# Nanobody variants against a Treponema YopX domain protein

The target was the YopX protein domain-containing protein from Treponema.

Target sequence: MKNFKQYQYRRIMTKENKVADGDYKIEDSVTIRVKNGFLNDTTDEEGNLLPAIETTDGTHIEHWKNGVLHCDNEPAVIDHIDNYEEWWHNGLQVPSKK

Starting nanobody, numbered sequentially along the chain: QWQLVESGGGLVQAGGSLRLSCTASGFTSRVYEMGWYRQTAGNEREWVAFITRFRLIEYADSVKGRFTISRDNAKNTVYLQMNSLKPEDTAVYYCAAAVRRNRRISDGYDYWGQGTPVTVSS

Predicted starting complex, target first:
Amino acid sequence: MKNFKQYQYRRIMTKENKVADGDYKIEDSVTIRVKNGFLNDTTDEEGNLLPAIETTDGTHIEHWKNGVLHCDNEPAVIDHIDNYEEWWHNGLQVPSKK
Amino acid sequence: QWQLVESGGGLVQAGGSLRLSCTASGFTSRVYEMGWYRQTAGNEREWVAFITRFRLIEYADSVKGRFTISRDNAKNTVYLQMNSLKPEDTAVYYCAAAVRRNRRISDGYDYWGQGTPVTVSS
Repeated sequence: MKNFKQYQYRRIMTKENKVADGDYKIEDSVTIRVKNGFLNDTTDEEGNLLPAIETTDGTHIEHWKNGVLHCDNEPAVIDHIDNYEEWWHNGLQVPSKK
Repeated sequence: QWQLVESGGGLVQAGGSLRLSCTASGFTSRVYEMGWYRQTAGNEREWVAFITRFRLIEYADSVKGRFTISRDNAKNTVYLQMNSLKPEDTAVYYCAAAVRRNRRISDGYDYWGQGTPVTVSS
């Protein structure tokens, strides 16, 4: 598995270029997932949810749906180092549902 | 009303150190990505480093091993520790920030600070 540099991160995070579907591991520290040409949550072979963005050490997780931040019943952004979360539905930030 | 406020610039002798800070305020969420650029008179702005809120870090080759970027997400603050400074590091240093809530946002930094001057004497 090859590490990717800043330009791969930028291409994934913008709509300026199509990015092939797949899992992109950047600097051995974060995995970014693309499905249907978008930043997207995916599922593994067993049906388990794989976040669109997650750090290798598990401390930061982001849920994305078709290129926007989104999660139905949980925070779309979870950070365990700084102990914060953000709730997003279809690209709009919403109040916490806890 | 958003604001980026840099601090920590000044005059230092070659081989010395400075620590720059940049605090973002007035944003409704954690700033996704913050970075540092520098500019000398008559030249284009040069990228120095960036850090994302998930701590993906990159440096320009000219500063690797000498500069360290870090951030405090709770304060929307980024730091640039500059060690082993050289006269070539003399520039105005700019903080930049991007708020990315969806992939359709244009790439690049939409928010810039006023700049903080750094002078490294020989």

All structures and binding outcomes here were computed, and none was measured.

## Step 1: Arg30→Asn + Arg55→Leu

In the binder's CDR1, Arg30 lay against target Tyr84 and made a backbone hydrogen bond to Glu86. Arg55 in CDR2 formed salt bridges with target Asp79 and Asp82 and touched Ile81. With both mutations introduced, predicted binding was far looser than for the incumbent (the best design so far, here the start).

No reliable pose emerged. Leucine cannot pair with aspartates, a plausible cost, though either mutation could have been responsible.

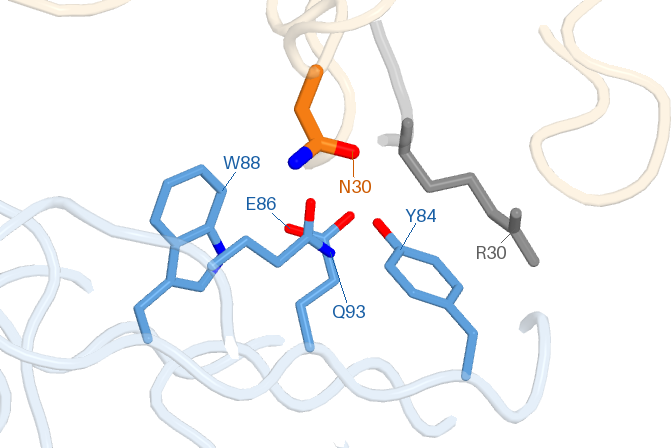
Arg30→Asn on the earlier pose, with the old side chain gray, the new one orange, and target Tyr84, Glu86, Trp88 and Gln93 blue. Only one of the repeated predictions is pictured each time, with dashes for its possible hydrogen bonds; the text follows the consensus of the predictions, so the two can differ.

## Step 2: Thr52→Ile + Phe54→His

Both CDR2 residues touched target Tyr9, and Phe54 also met target Val30, Ile53 and His60. Modelled engagement of the target waned sharply.

The variant could not be placed with confidence. Polar histidine may have suited this largely hydrophobic patch poorly.

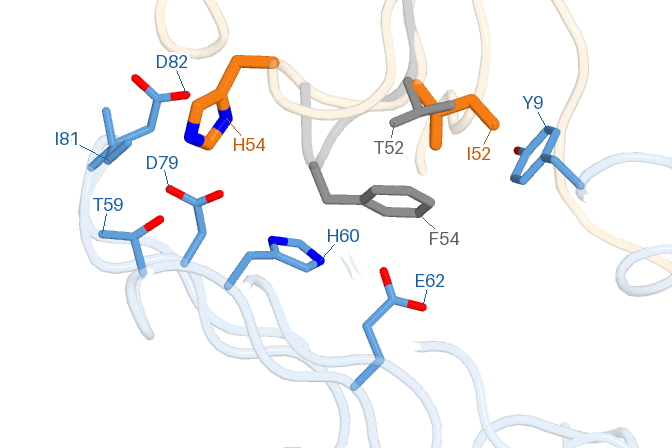
Phe54→His + Thr52→Ile on the earlier pose, near target Tyr9, His60 and Glu62.

## Step 3: Thr28→Gly + Asn102→Arg

Thr28 in CDR1 grazed target Gln93, while Asn102 in CDR3 brushed target Trp64, Gly67 and Val68. The result was predicted to be a far looser binder than the incumbent.

There was no dependable pose, and such faint original contacts did not explain the drop.

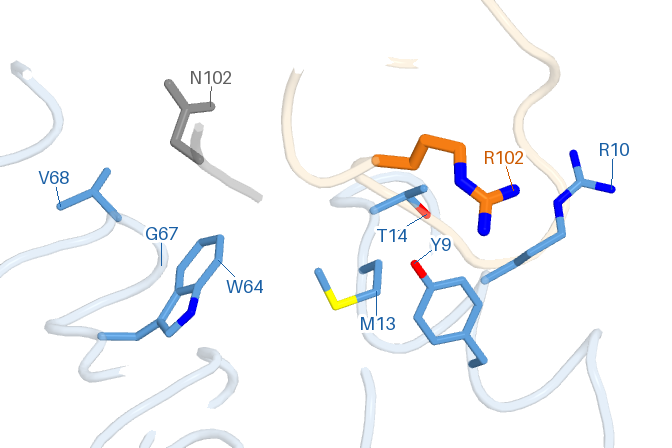
Asn102→Arg on the earlier pose, near target Trp64, Gly67 and Val68.

## Step 4: Glu58→Tyr + Asp107→Tyr

Glu58 in CDR2 rested on target Gln6, near the like-charged Glu27, and Asp107 in CDR3 rested on target Thr14. This variant's engagement was expected to fade severely.

Its placement was uncertain. Any relief of charge repulsion was apparently outweighed, perhaps by the added bulk.

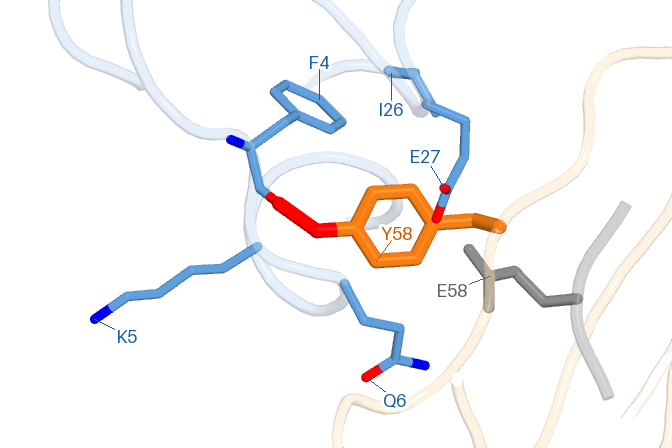
Glu58→Tyr with target Lys5, Gln6 and Glu27.

## Step 5: Leu56→Asn + Asp107→Pro

Leu56 in CDR2 sat among target Tyr9, Ile26, Glu27 and Val30, and binder Asp107 met target Thr14. Introducing the pair gave much looser predicted binding.

No trustworthy complex emerged. Asparagine may have been too polar for that pocket, and proline may have distorted CDR3.

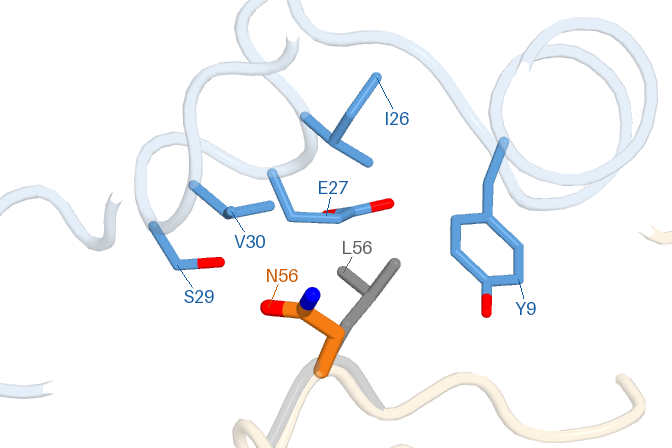
Leu56→Asn on the earlier pose, near target Tyr9, Ile26 and Val30.

## Step 6: Tyr32→Arg + Ile57→Ala

Tyr32 in CDR1 leaned on target Met13 and Trp64, while Ile57 in CDR2 had no consistent partner. Computed engagement intensified, and this variant became the incumbent.

Arg32 only skimmed target Tyr9 and Met13, binder Ala57 made no lasting contact, and binder Arg103 lost its backbone hydrogen bond to target Gly67. These contacts did not explain the gain.

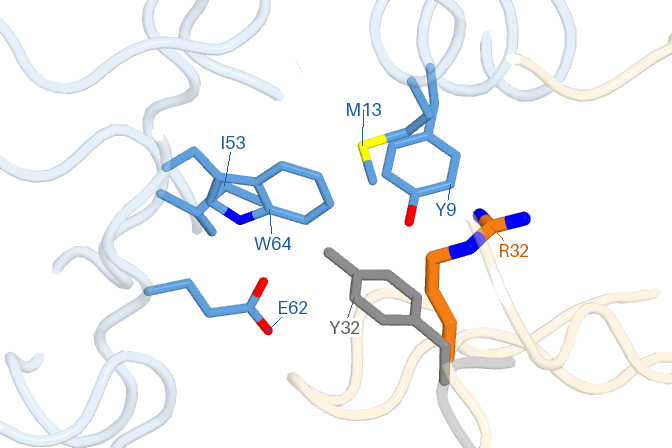
Tyr32→Arg with target Tyr9, Met13, Glu62 and Trp64.

## Step 7: Thr52→Gln + Tyr59→Val + Arg101→Leu

In CDR2, Thr52 touched target Tyr9 and Tyr59 had no stable contact. Arg101 in CDR3 grazed target Trp64. The resulting binder was modelled as looser than the incumbent.

Gln52 still met target Tyr9, and Leu101 reached target Trp88, so the contacts offered no clear cause.

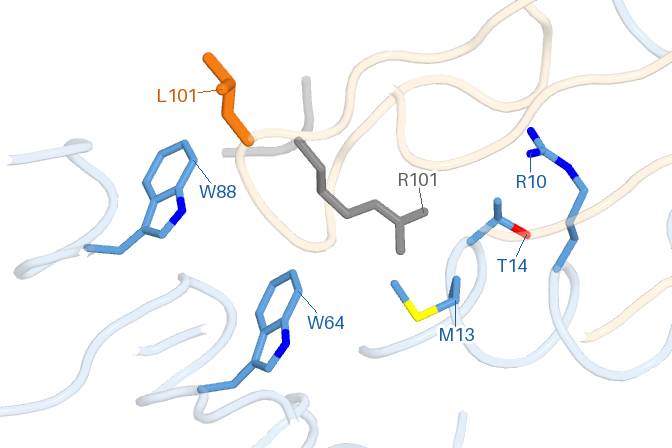
Arg101→Leu with target Met13, Trp64 and Trp88.

## Step 8: Arg55→Gln + Asn102→Ser

Binder Arg55 paired with target Asp79 and Asp82, while Asn102 brushed target Gly67 and Val68. The variant's predicted engagement faded drastically.

No pose was reliable. As in step 1, losing the positive charge beside two aspartates was a likely cause, though it was not tested alone.

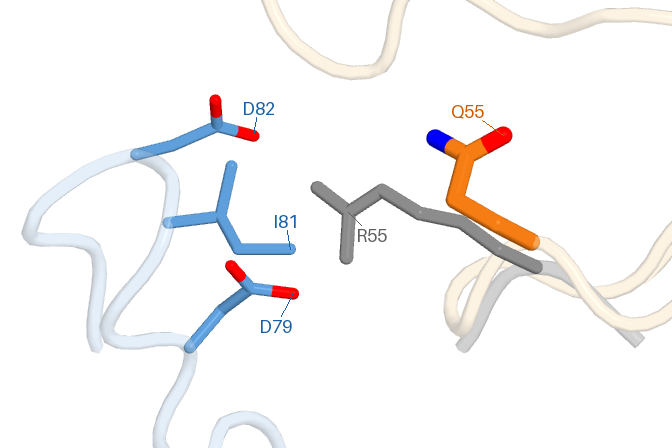
Arg55→Gln on the earlier pose, near target Asp79, Ile81 and Asp82.

## Step 9: Thr52→Ser + Arg53→Tyr + Leu56→Tyr

In CDR2, Thr52 touched target Tyr9, Arg53 formed a salt bridge with target Glu62, and Leu56 met target Tyr9, Ile26 and Glu27. With all three mutated, predicted binding held about steady, and the incumbent stayed.

Ser52 and Tyr56 kept those partners, while Tyr53 met target His60 and hydrogen-bonded to Glu86. The pose shifted: binder Arg30 lost its backbone hydrogen bonds, but Arg32 took over the bridge to target Glu62. Gains and losses may have cancelled.

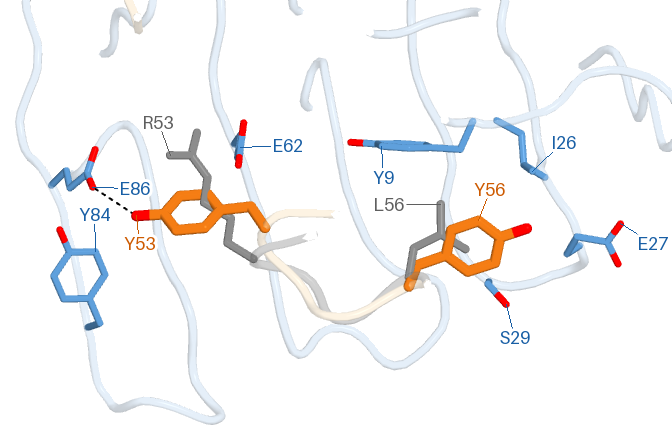
Arg53→Tyr + Leu56→Tyr with target Tyr9, Ile26, Glu62 and Glu86.

## Step 10: Thr28→Glu + Asn102→Glu + Arg103→Gly

All three binder residues made only glancing contacts: Thr28 with target Gln93, Asn102 with target Gly67 and Val68, and Arg103 with target Lys15 and Glu16. Modelled engagement strengthened, and all three mutations were carried forward.

Glu28 had no steady partner, Glu102 grazed target Val68 and Gly91, and Gly103 lay lightly along target Trp64 and Gly67 through Leu69. A more flexible, less positive CDR3 may have settled more easily, but no single mutation could be credited.

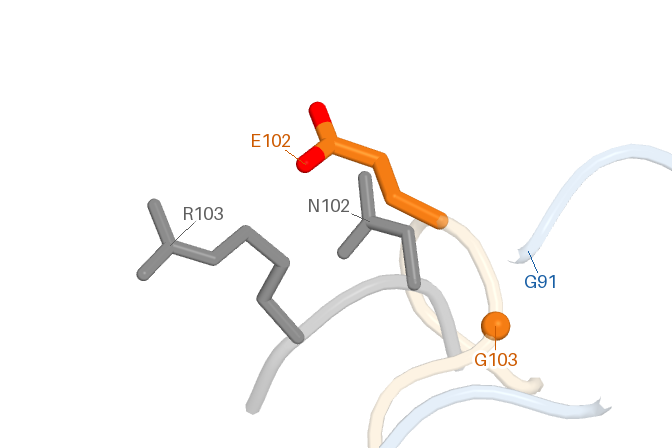
Arg103→Gly + Asn102→Glu near target Gly91, with the old binder laid onto the new pose.

## Step 11: Arg53→Thr + Phe54→Leu + Glu58→Tyr

Binder Arg53 paired with target Glu62, and Phe54 covered target Tyr9, Val30, Ile53 and His60. Binder Glu58 touched target Gln8 and hydrogen-bonded to the Tyr9 backbone. This combination was predicted to bind more loosely than the incumbent.

Thr53 lost the salt bridge, Leu54 kept only target Ile53 and His60, and Tyr58 met target Lys5. Thinner CDR2 packing probably hurt, even though binder Arg32 picked up target Glu62.

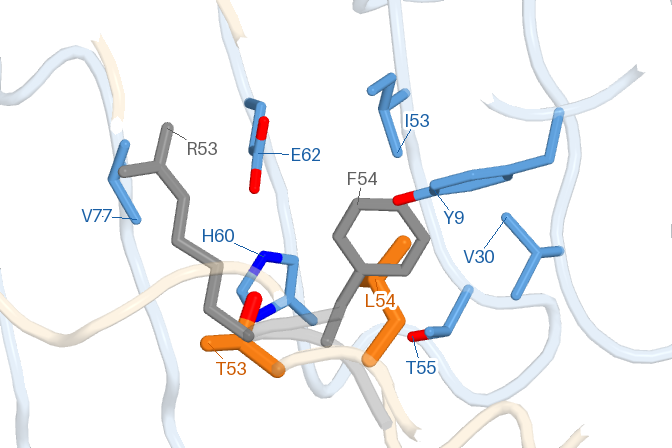
Phe54→Leu + Arg53→Thr with target Tyr9, Val30, Ile53, His60 and Glu62.

## Step 12: Arg32→Tyr + Glu102→Asn

Binder Arg32 skimmed target Tyr9, and Glu102 skimmed target Val68 and Gly91. With both starting residues restored, engagement was expected to fade.

Tyr32 settled on target Met13, and Asn102 grazed target Val68. The contacts gave no evident reason for the decline.

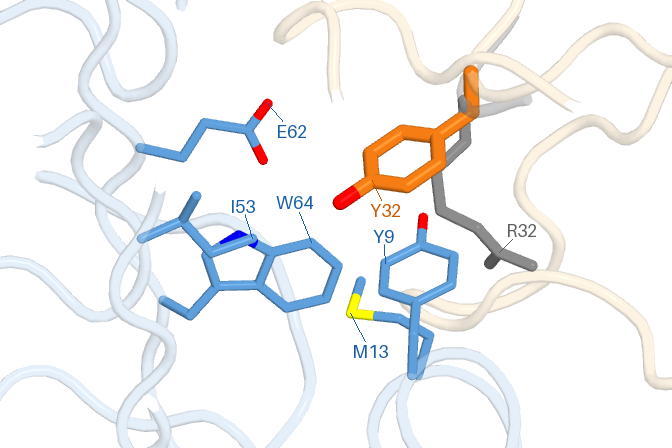
Arg32→Tyr with target Tyr9, Met13, Glu62 and Trp64.

## Step 13: Arg30→Leu + Glu33→Trp + Arg55→His

Binder Arg30 paired with target Asp82 and made backbone hydrogen bonds to Tyr84 and Glu86. Glu33 in CDR1 hydrogen-bonded to target Tyr9, and Arg55 bridged target Asp79 and Asp82. Introducing these mutations gave far looser computed binding.

No convincing pose was found. Removing both arginines from the target's acidic patch probably contributed, and tryptophan may have crowded target Tyr9.

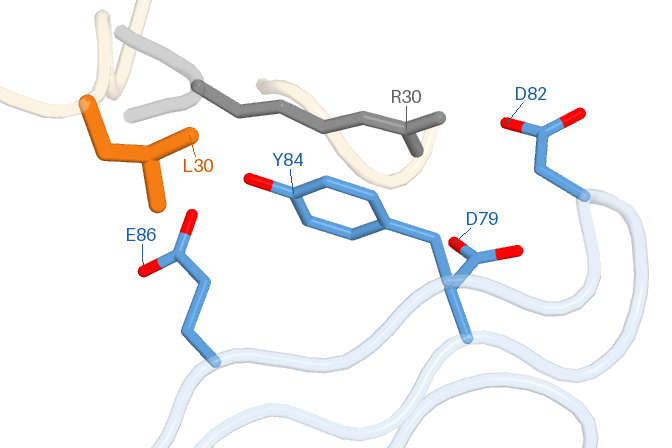
Arg30→Leu on the earlier pose, near target Asp79, Asp82, Tyr84 and Glu86.

## Step 14: Arg104→Lys + Asp107→Asn

In CDR3, Arg104 brushed target Trp64, Gly67 and Val68, while Asp107 lay against target Lys15 and hydrogen-bonded to its backbone. Predicted engagement persisted roughly unchanged, and the incumbent remained.

Lys104 grazed target Gly67, and Asn107 only skimmed target Met13 through Lys15. The lost hydrogen bond therefore seemed dispensable with these conservative replacements.

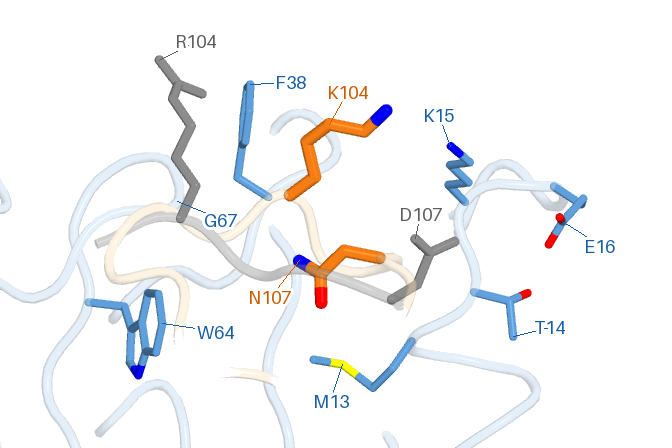
Asp107→Asn + Arg104→Lys with target Met13, Thr14, Lys15 and Gly67.

## Step 15: Ser29→Pro + Arg32→Val + Phe54→Leu

Ser29 in CDR1 lightly touched target Tyr84, Glu86, Trp88 and Gln93. Binder Arg32 grazed target Tyr9, and Phe54 occupied its hydrophobic patch. The resulting binder was modelled as looser than the incumbent.

Pro29 pressed on target Glu86 and Gln93, binder Val32 had no lasting contact, and this time Leu54 kept all of phenylalanine's partners. However, the pose shifted and binder Arg30 lost its salt bridge to target Asp82, which may have contributed.

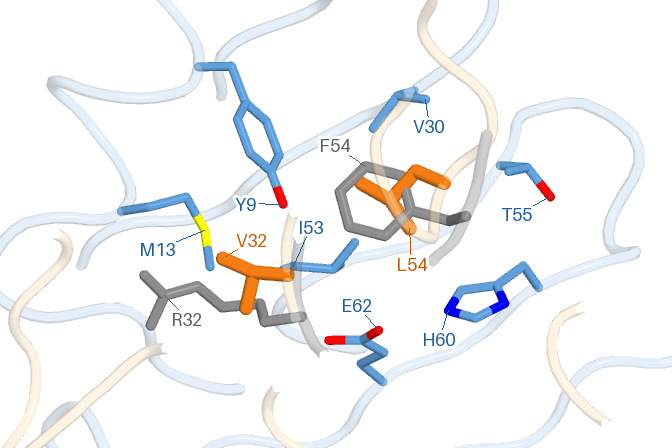
Phe54→Leu + Arg32→Val with target Tyr9, Met13, Val30 and His60.

## Step 16: Arg32→Tyr + Arg100→Leu + Glu102→Asn

Arg100 in CDR3 had no regular partner, Arg32 grazed target Tyr9, and Glu102 grazed target Val68 and Gly91. The variant's predicted engagement intensified, making it the incumbent.

Leu100 nestled against target Leu69 and Trp88. Binder Tyr32 touched target Met13 and hydrogen-bonded to Glu62, and binder Gly103 gained a backbone hydrogen bond with target Gly91. Step 12 differed only in keeping Arg100, so the leucine made the difference, probably by covering hydrophobic surface that arginine had left unused.

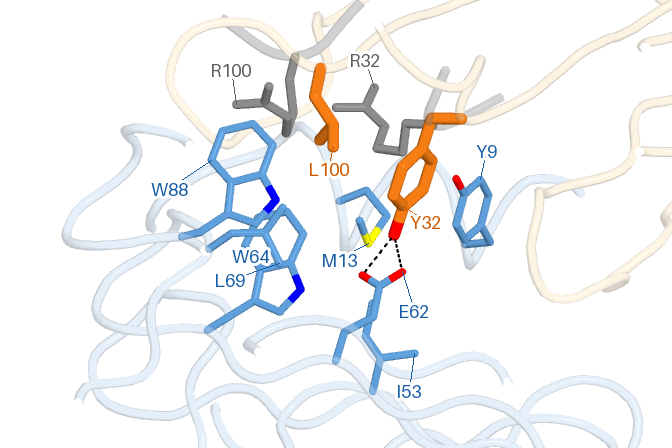
Arg32→Tyr + Arg100→Leu with target Met13, Glu62, Leu69 and Trp88.

## Step 17: Leu56→Val + Tyr59→His + Gly103→Met

Binder Leu56 met target Tyr9, Ile26, Glu27 and Val30, Tyr59 brushed target Gln6, and Gly103 shared backbone hydrogen bonds with target Leu69 and Gly91. With these mutations introduced, predicted binding loosened.

Val56 kept only target Ile26 and Val30, and binder His59 had no steady contact. Met103 spread over target Trp64, Val68, Leu69, Trp88 and Gly91 but lost the backbone bonds. The added packing apparently did not repay the combined losses.

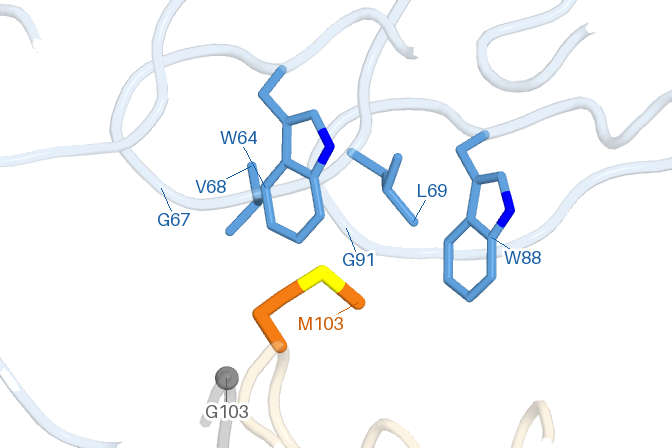
Gly103→Met near target Leu69, Trp88 and Gly91, with the old binder laid onto the new pose.

## The best design and what the target favors

The step 16 variant ranked highest, with predicted binding far better than the start's. It differed from the start by Thr28→Glu + Ile57→Ala + Arg100→Leu + Arg103→Gly.

Final sequence: QWQLVESGGGLVQAGGSLRLSCTASGFESRVYEMGWYRQTAGNEREWVAFITRFRLAEYADSVKGRFTISRDNAKNTVYLQMNSLKPEDTAVYYCAAAVLRNGRISDGYDYWGQGTPVTVSS

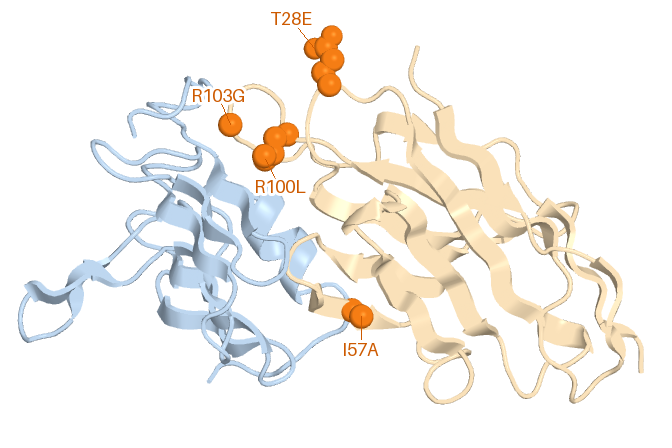
The final complex, with the target pale blue, the binder pale orange, and side chains that differ from the start as orange spheres.

The predictions favored a hydrophobic center in CDR2, with binder Phe54 and a large residue at 56 (leucine, or possibly tyrosine) around target Tyr9 and Val30. Beside it, they favored positive charge facing the target's acids, above all binder Arg55 against target Asp79 and Asp82. Binder Arg53 paired with target Glu62 and Glu86, although one combination tolerated tyrosine there. In CDR1, Arg30, Tyr32 and Glu33 contacted target Tyr84, Met13 and Tyr9, respectively.

In CDR3, the predictions favored nonpolar Leu100 against target Leu69 and Trp88, and a small Gly103 whose backbone could bond with the target's loops. They disfavored variants that replaced Arg55, put smaller or polar residues at 54 or 56, or placed tyrosine or proline at 107. Only the effect of Leu100 was isolated, so the other preferences remain inferences from combined mutations.